User: What surface does this nanobody cover on its target, a Knr4/Smi1-like domain-containing protein from Bacteroidota?

Target: MTGQSKARTKEKKERYLASLEYKYFNITKMEKSTIEKINDFFTNNMIAKGTPSNLEEIVHAEKELGIEFDKDYVYFLLNYGGSLIKNKEIYGLHNSELMGEDSIISLTKRFREEESEHLDWLIIGTDYAGNPIGISKEGKVLLQDYDYGELNVLSESFEDYILKALES

Starting nanobody: EVQLQASGGGLVQAGGSLRLSCAASRSLSGVYGRGWYRQAPGKQRELVASILRSGILEYPDSVKGRFAISRDNAENTVYLQMNSLKPEDTAVYYCNTVFLPPKKFWGQGTQVTVSS

Co-folded model of the target and the binder:
């Protein structure tokens, strides 16, 4: 292995990482007050907090699923990981010990195998009956109720979904 | 194949209590959640209580504070403690077990009748 080959590989990785940082500049539109509420919750409930993901892992998950993730959700993964907020499980790549071990990759793929209708959703959780909760391309948080065949809008944004979970 | 056996129903006076049990035919791995539902004549089946693998509990407002779900994983059994019963609680009660993506197994119903 030549030193030129190693240097070229390192340079390509550094350029790739720099492009990711630029792409995700100003990643979240969540209010600072919302972020403070999340931080306060986890300060008092540390075991419910997951393990933060890094940006490379998130980009890999986006490629694997063919979805560009909502930026507020990306912020959540980068800072908290898959976490339990009150009675809402919000899945990530590395989940809290209180949650199941499914990643958003495996969870989304398993629901795609059952329902082709949600190919562009990111599945981030389930309700009490196992119905999928996902983030749509438009950034809405939706619930597909398999028992009654209804699509329900739980929140207009991920931020609103988090605020509702904190008040649950 | 999983079979669920619900029991503990019966006739009770308003204000009384009942405890329902739901035993699974074998040890269950990979369970996402277990729940109790009820269906009165002419109505849709509705959630009464659920317990997820994480321990999250869910109750509708109509039973919150009166009903309590619990589980005994060693016996593969879930329970529903029903207190302060009202005539409106009269229904057939069903238990279920849920796996992801959702696959549900239902028990036979057990009748609960609350007389005024």

Model: It covers a patch of strands and loops, many of whose residues are acidic or aromatic, and the side of a helix. Numbering runs sequentially along each chain, not by an antibody scheme. Every structure and binding outcome here is computed rather than measured.

User: Give me a call on the binder's serine 50 to tyrosine: keep, cut, or indifferent?

Model: Cut; predicted binding worsens. Ser50, in CDR2, only grazes the target's Tyr128. Tyrosine rests against that residue and hydrogen-bonds to its backbone, but the pose shifts. Although CDR3 gains contacts, the binder's Tyr32 loses hydrogen bonds to the target's Thr126 and Asp127, suggesting the ring fits only at its neighbours' expense.

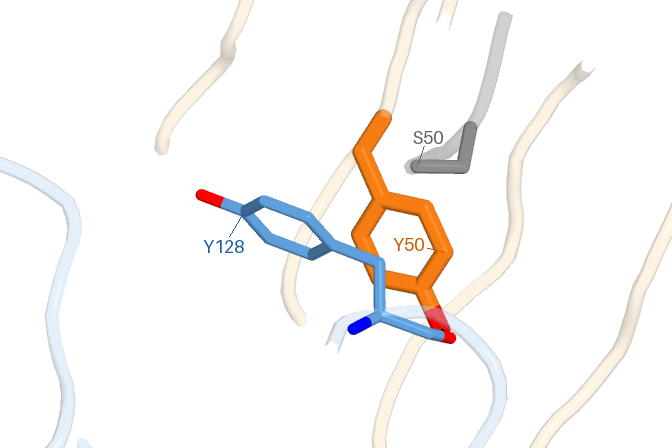
Serine 50 to tyrosine beside Tyr128, with the old side chain gray, the new one orange and target residues blue. The close-ups each come from a single predicted structure, whose polar contacts are dashed; some don't hold up in repeat predictions, and the text doesn't count them.

User: Does glutamate 58 to aspartate compromise recognition of the target?

Model: Yes, predicted recognition suffers. The binder's Glu58, in CDR2, lies against the target's Tyr128. Aspartate keeps the charge but hardly reaches the ring, so length probably matters.

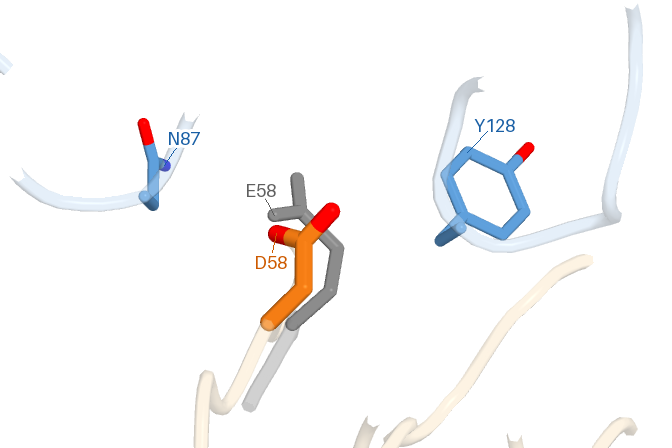
Glutamate 58 to aspartate, with the target's Asn87 and Tyr128.

User: Would arginine 53 to leucine make a stronger or weaker binder?

Model: Much weaker, as modelled. In CDR2, Arg53 hydrogen-bonds to the target's Tyr91 and forms a salt bridge with its Asp102. Leucine can do neither and finds no lasting contact.

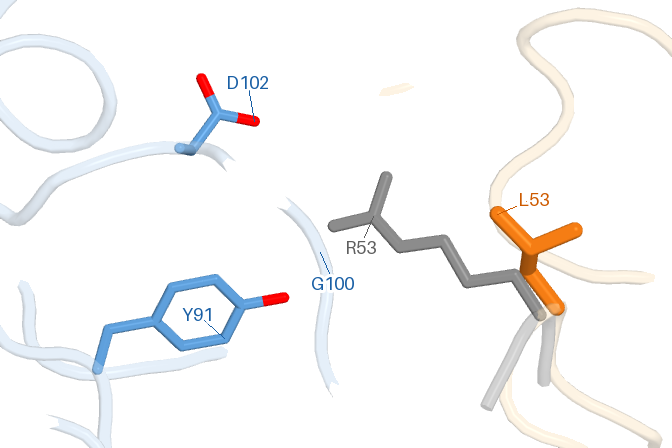
Arginine 53 to leucine, with the target's Tyr91, Gly100 and Asp102.

User: Does lysine 104 to isoleucine confer improved recognition?

Model: No, predicted recognition falls sharply. Lys104, in CDR3, leans on the target's Ala129 and pairs with its Asp147. The variant has no reliable docking arrangement, so blaming the lost charge is an inference.

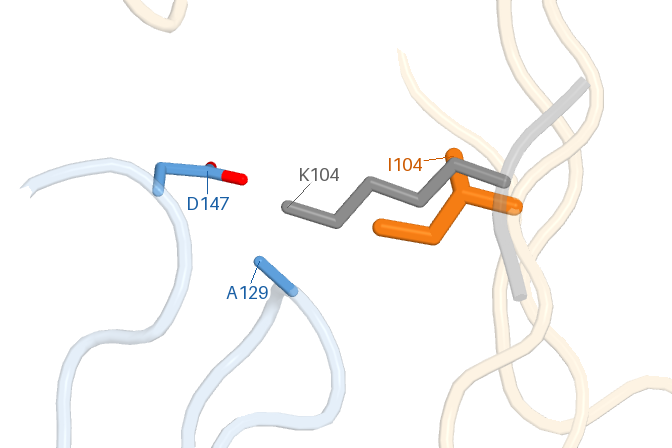
Lysine 104 to isoleucine, with the target's Ala129 and Asp147.

User: How does the serine 50 to phenylalanine variant stack up against the best design so far?

Model: Far behind it in predicted binding. Serine's light touch on the target's Tyr128 gives way to a complex that cannot be placed with confidence. As with tyrosine, bulk may be the trouble.

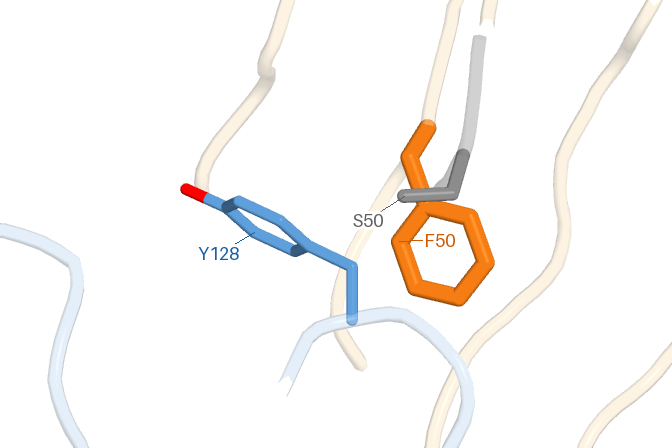
Serine 50 to phenylalanine, beside the target's Tyr128.

User: What verdict would you give leucine 100 to tyrosine?

Model: Unfavourable; computed binding goes down. In CDR3, Leu100 nestles against the target's Thr126 and Gly130, and its backbone hydrogen-bonds to the target's Arg110. Tyrosine keeps only a contact with Arg110, and the binder's Tyr32 trades several contacts for the target's Glu89. The ring seems to fit this spot poorly.

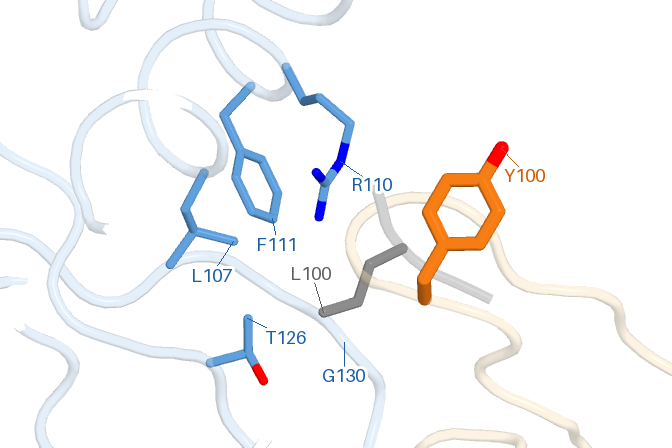
Leucine 100 to tyrosine, with the target's Arg110, Thr126 and Gly130.

User: And leucine 52 to arginine: keep, cut, or indifferent?

Model: Keep; predicted binding improves, making this the best design so far. Leu52, in CDR2, simply touches the target's Tyr128. Arginine retains that contact and also reaches the target's Asp127, hydrogen-bonds to its Thr126 backbone and forms a salt bridge with its Glu89. A long, positive side chain appears to suit this acidic patch, outweighing a lost hydrogen bond between the binder's Arg45 and the target's Tyr148.

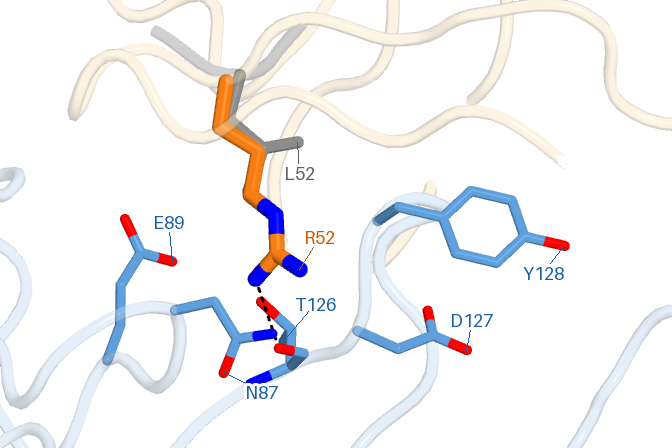
Leucine 52 to arginine, with the target's Glu89, Thr126, Asp127 and Tyr128.

User: With Arg52 in place, does glycine 30 to asparagine compromise recognition?

Model: No, predicted recognition is essentially unaffected. Neither residue at this CDR1 position makes lasting contact with the target, and the mutation is not carried forward.

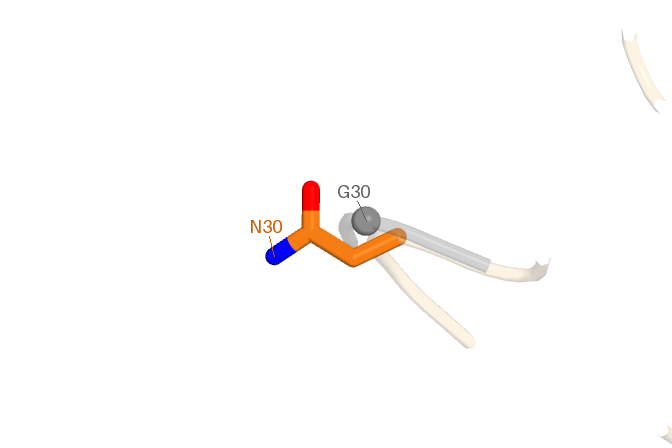
Glycine 30 to asparagine, with no target residue near enough to draw.

User: Would you call the serine 50 to lysine variant a stronger or weaker binder?

Model: Far weaker in the prediction, with no trustworthy pose. Like both aromatics, lysine is much larger than serine, which suggests little room beside the target's Tyr128.

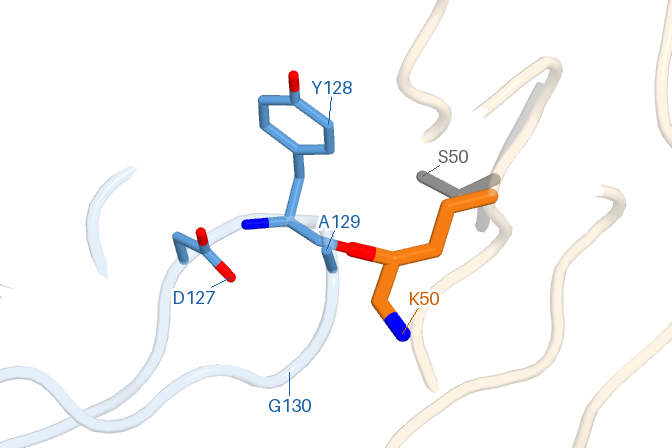
Serine 50 to lysine, with the target's Asp127, Tyr128, Ala129 and Gly130.

User: Does proline 102 to glutamate improve recognition?

Model: No, modelled recognition worsens. Pro102, in CDR3, sits against the target's Phe111, Gly130 and Tyr146. Glutamate leaves these for the target's Glu114 and a salt bridge with its Arg110, while the binder's Leu100 loses contacts. The new charge pair apparently cannot replace proline's nonpolar fit and rigidity.

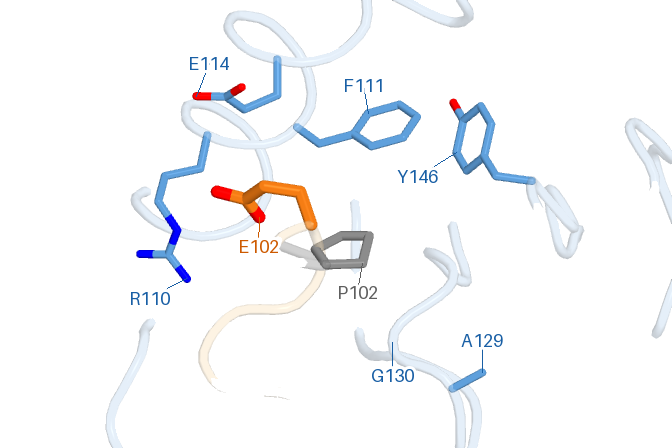
Proline 102 to glutamate, with the target's Arg110, Phe111, Glu114 and Tyr146.

User: How does serine 54 to glutamate compare with the best design so far?

Model: Roughly level in predicted binding. Ser54, in CDR2, hydrogen-bonds to the target's Glu89, whereas glutamate lies against its Leu98 and Met99. Hydrogen bonds come and go elsewhere, and the exchanges seem to cancel. Serine stays.

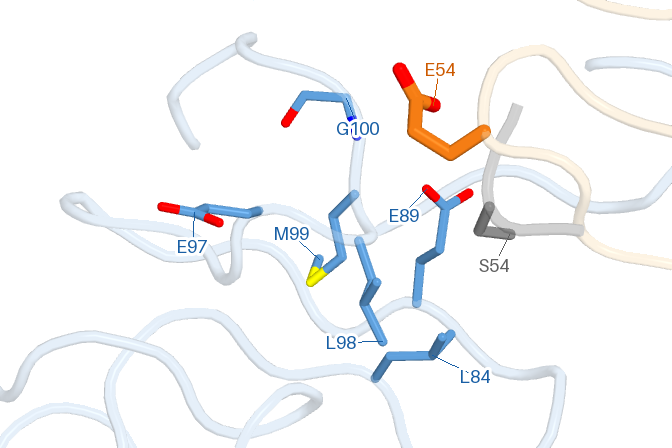
Serine 54 to glutamate, with the target's Glu89, Leu98 and Met99.

User: What is your verdict on proline 101 to glutamate?

Model: Strongly unfavourable for predicted binding. Pro101, in CDR3, rests on the target's helix at Arg110, Phe111 and Glu114. The variant yields no dependable pose. Glutamate may loosen the loop or be repelled by Glu114.

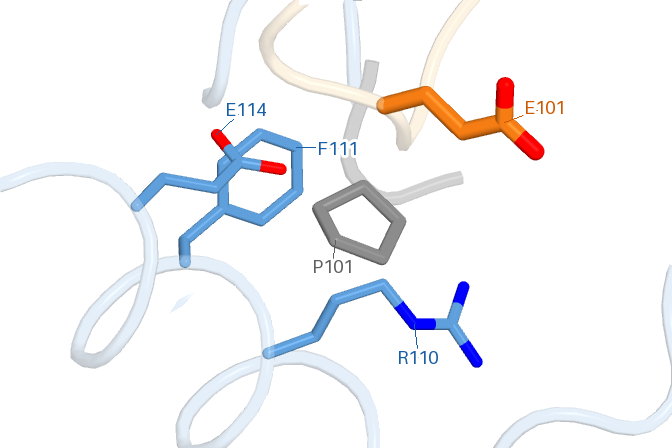
Proline 101 to glutamate, with the target's Arg110, Phe111 and Glu114.

User: Give me a call on lysine 104 to isoleucine, now alongside Arg52.

Model: Cut; predicted binding worsens. This time there is a pose to read: isoleucine just brushes the target's Ala129, and the salt bridge to its Asp147 is gone. That supports a need for lysine's reach and charge.

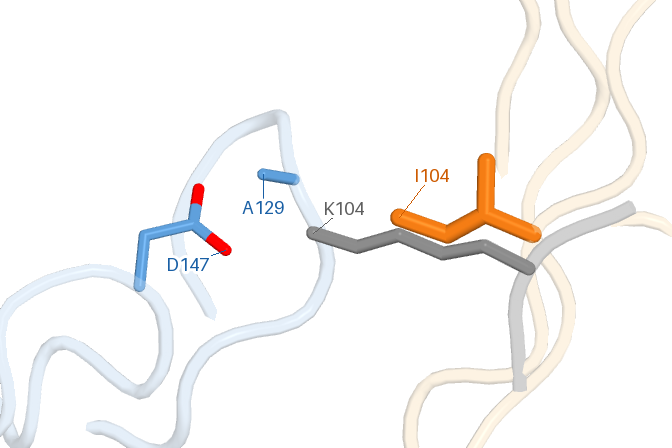
Lysine 104 to isoleucine in the Arg52 design, with the target's Ala129 and Asp147.

User: Does isoleucine 56 to valine compromise recognition?

Model: No, computed recognition is about the same. Ile56, in CDR2, covers the target's Leu84, Asn87 and Glu89. Valine, also branched and nonpolar, keeps the first two, which seems sufficient. With no clear gain, isoleucine stays.

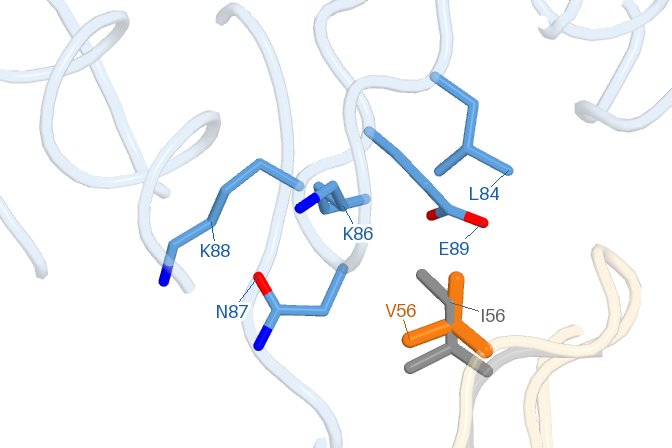
Isoleucine 56 to valine, with the target's Leu84, Asn87 and Glu89.

User: Would isoleucine 56 to glutamine give a stronger or weaker binder?

Model: Weaker, by prediction. Glutamine holds only the target's Asn87, and the binder's Ser54 loses its hydrogen bond to the target's Glu89. Since valine keeps the target's Leu84 and is tolerated, that nonpolar contact probably matters.

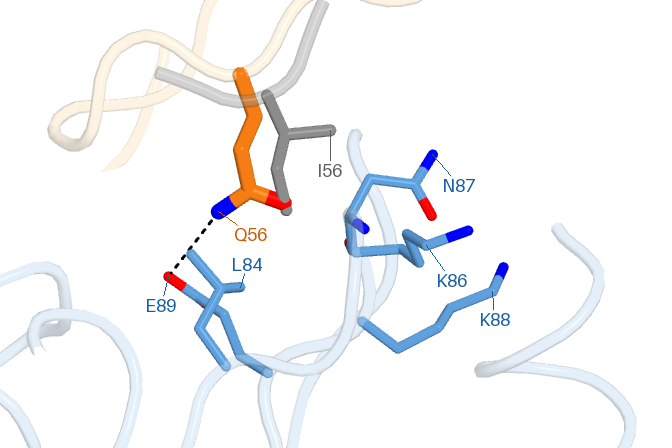
Isoleucine 56 to glutamine, with the target's Leu84, Asn87 and Glu89.

User: Does serine 29 to phenylalanine confer improved recognition?

Model: Yes, predicted recognition improves, and the mutation is kept. Neither residue at this CDR1 position steadily touches the target. However, the binder's Tyr32 leaves the target's Glu89 and Thr126 for its Tyr91, Gly100 and the backbone of Asp102. Phenylalanine may reshape the loop, though the contacts do not establish how.

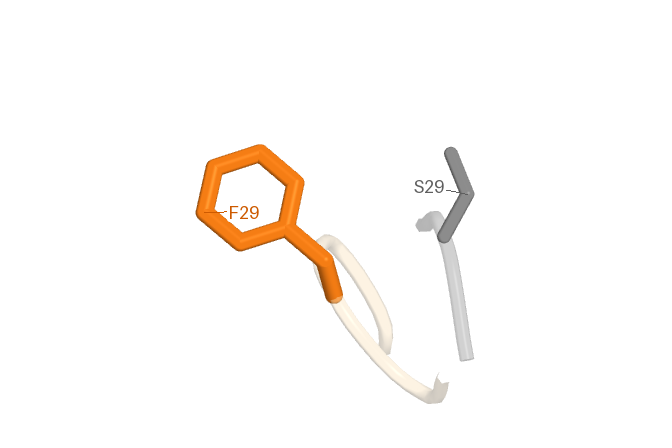
Serine 29 to phenylalanine, with the old binder laid onto the new pose and no target residue near enough to draw.

User: Which design comes out best overall?

Model: The one combining leucine 52 to arginine with serine 29 to phenylalanine. Its predicted binding is far better than the starting nanobody's, and its interface is modelled with confidence.

Final nanobody: EVQLQASGGGLVQAGGSLRLSCAASRSLFGVYGRGWYRQAPGKQRELVASIRRSGILEYPDSVKGRFAISRDNAENTVYLQMNSLKPEDTAVYYCNTVFLPPKKFWGQGTQVTVSS

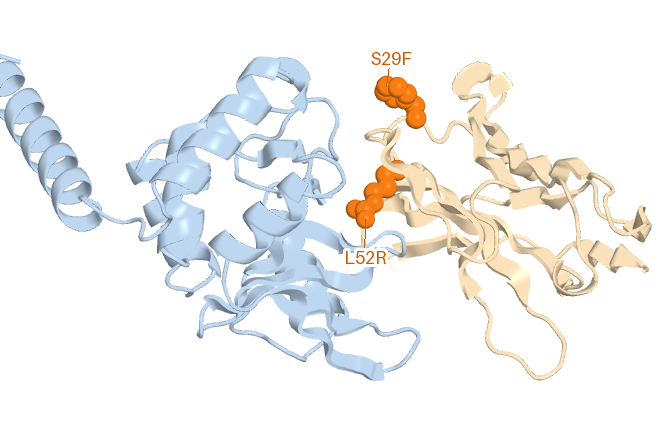
The whole final complex, with the target pale blue, the binder pale orange and the mutated side chains as orange spheres.

User: What does this target want from a binder?

Model: The predictions favour long, positive side chains facing its acidic residues. In the final model, the binder's Arg52 pairs with the target's Glu89, Arg53 with Glu101 rather than its starting partner Asp102, and Lys104 with Asp147.

They also favour the binder's Pro101 and Pro102 against the target's helix around Phe111, leucine over tyrosine at binder position 100, and a branched, nonpolar residue at 56 against the target's Leu84. The binder's Tyr37, Leu47 and Glu58 surround the target's Tyr128. In CDR1, Tyr32 meets the target's Tyr91 and Asp102, perhaps helped indirectly by the binder's Phe29.

On the binder, the predictions argue against large residues at 50, shortening Glu58, glutamine at 56, glutamate in place of either CDR3 proline, and nonpolar replacements for Arg53 or Lys104.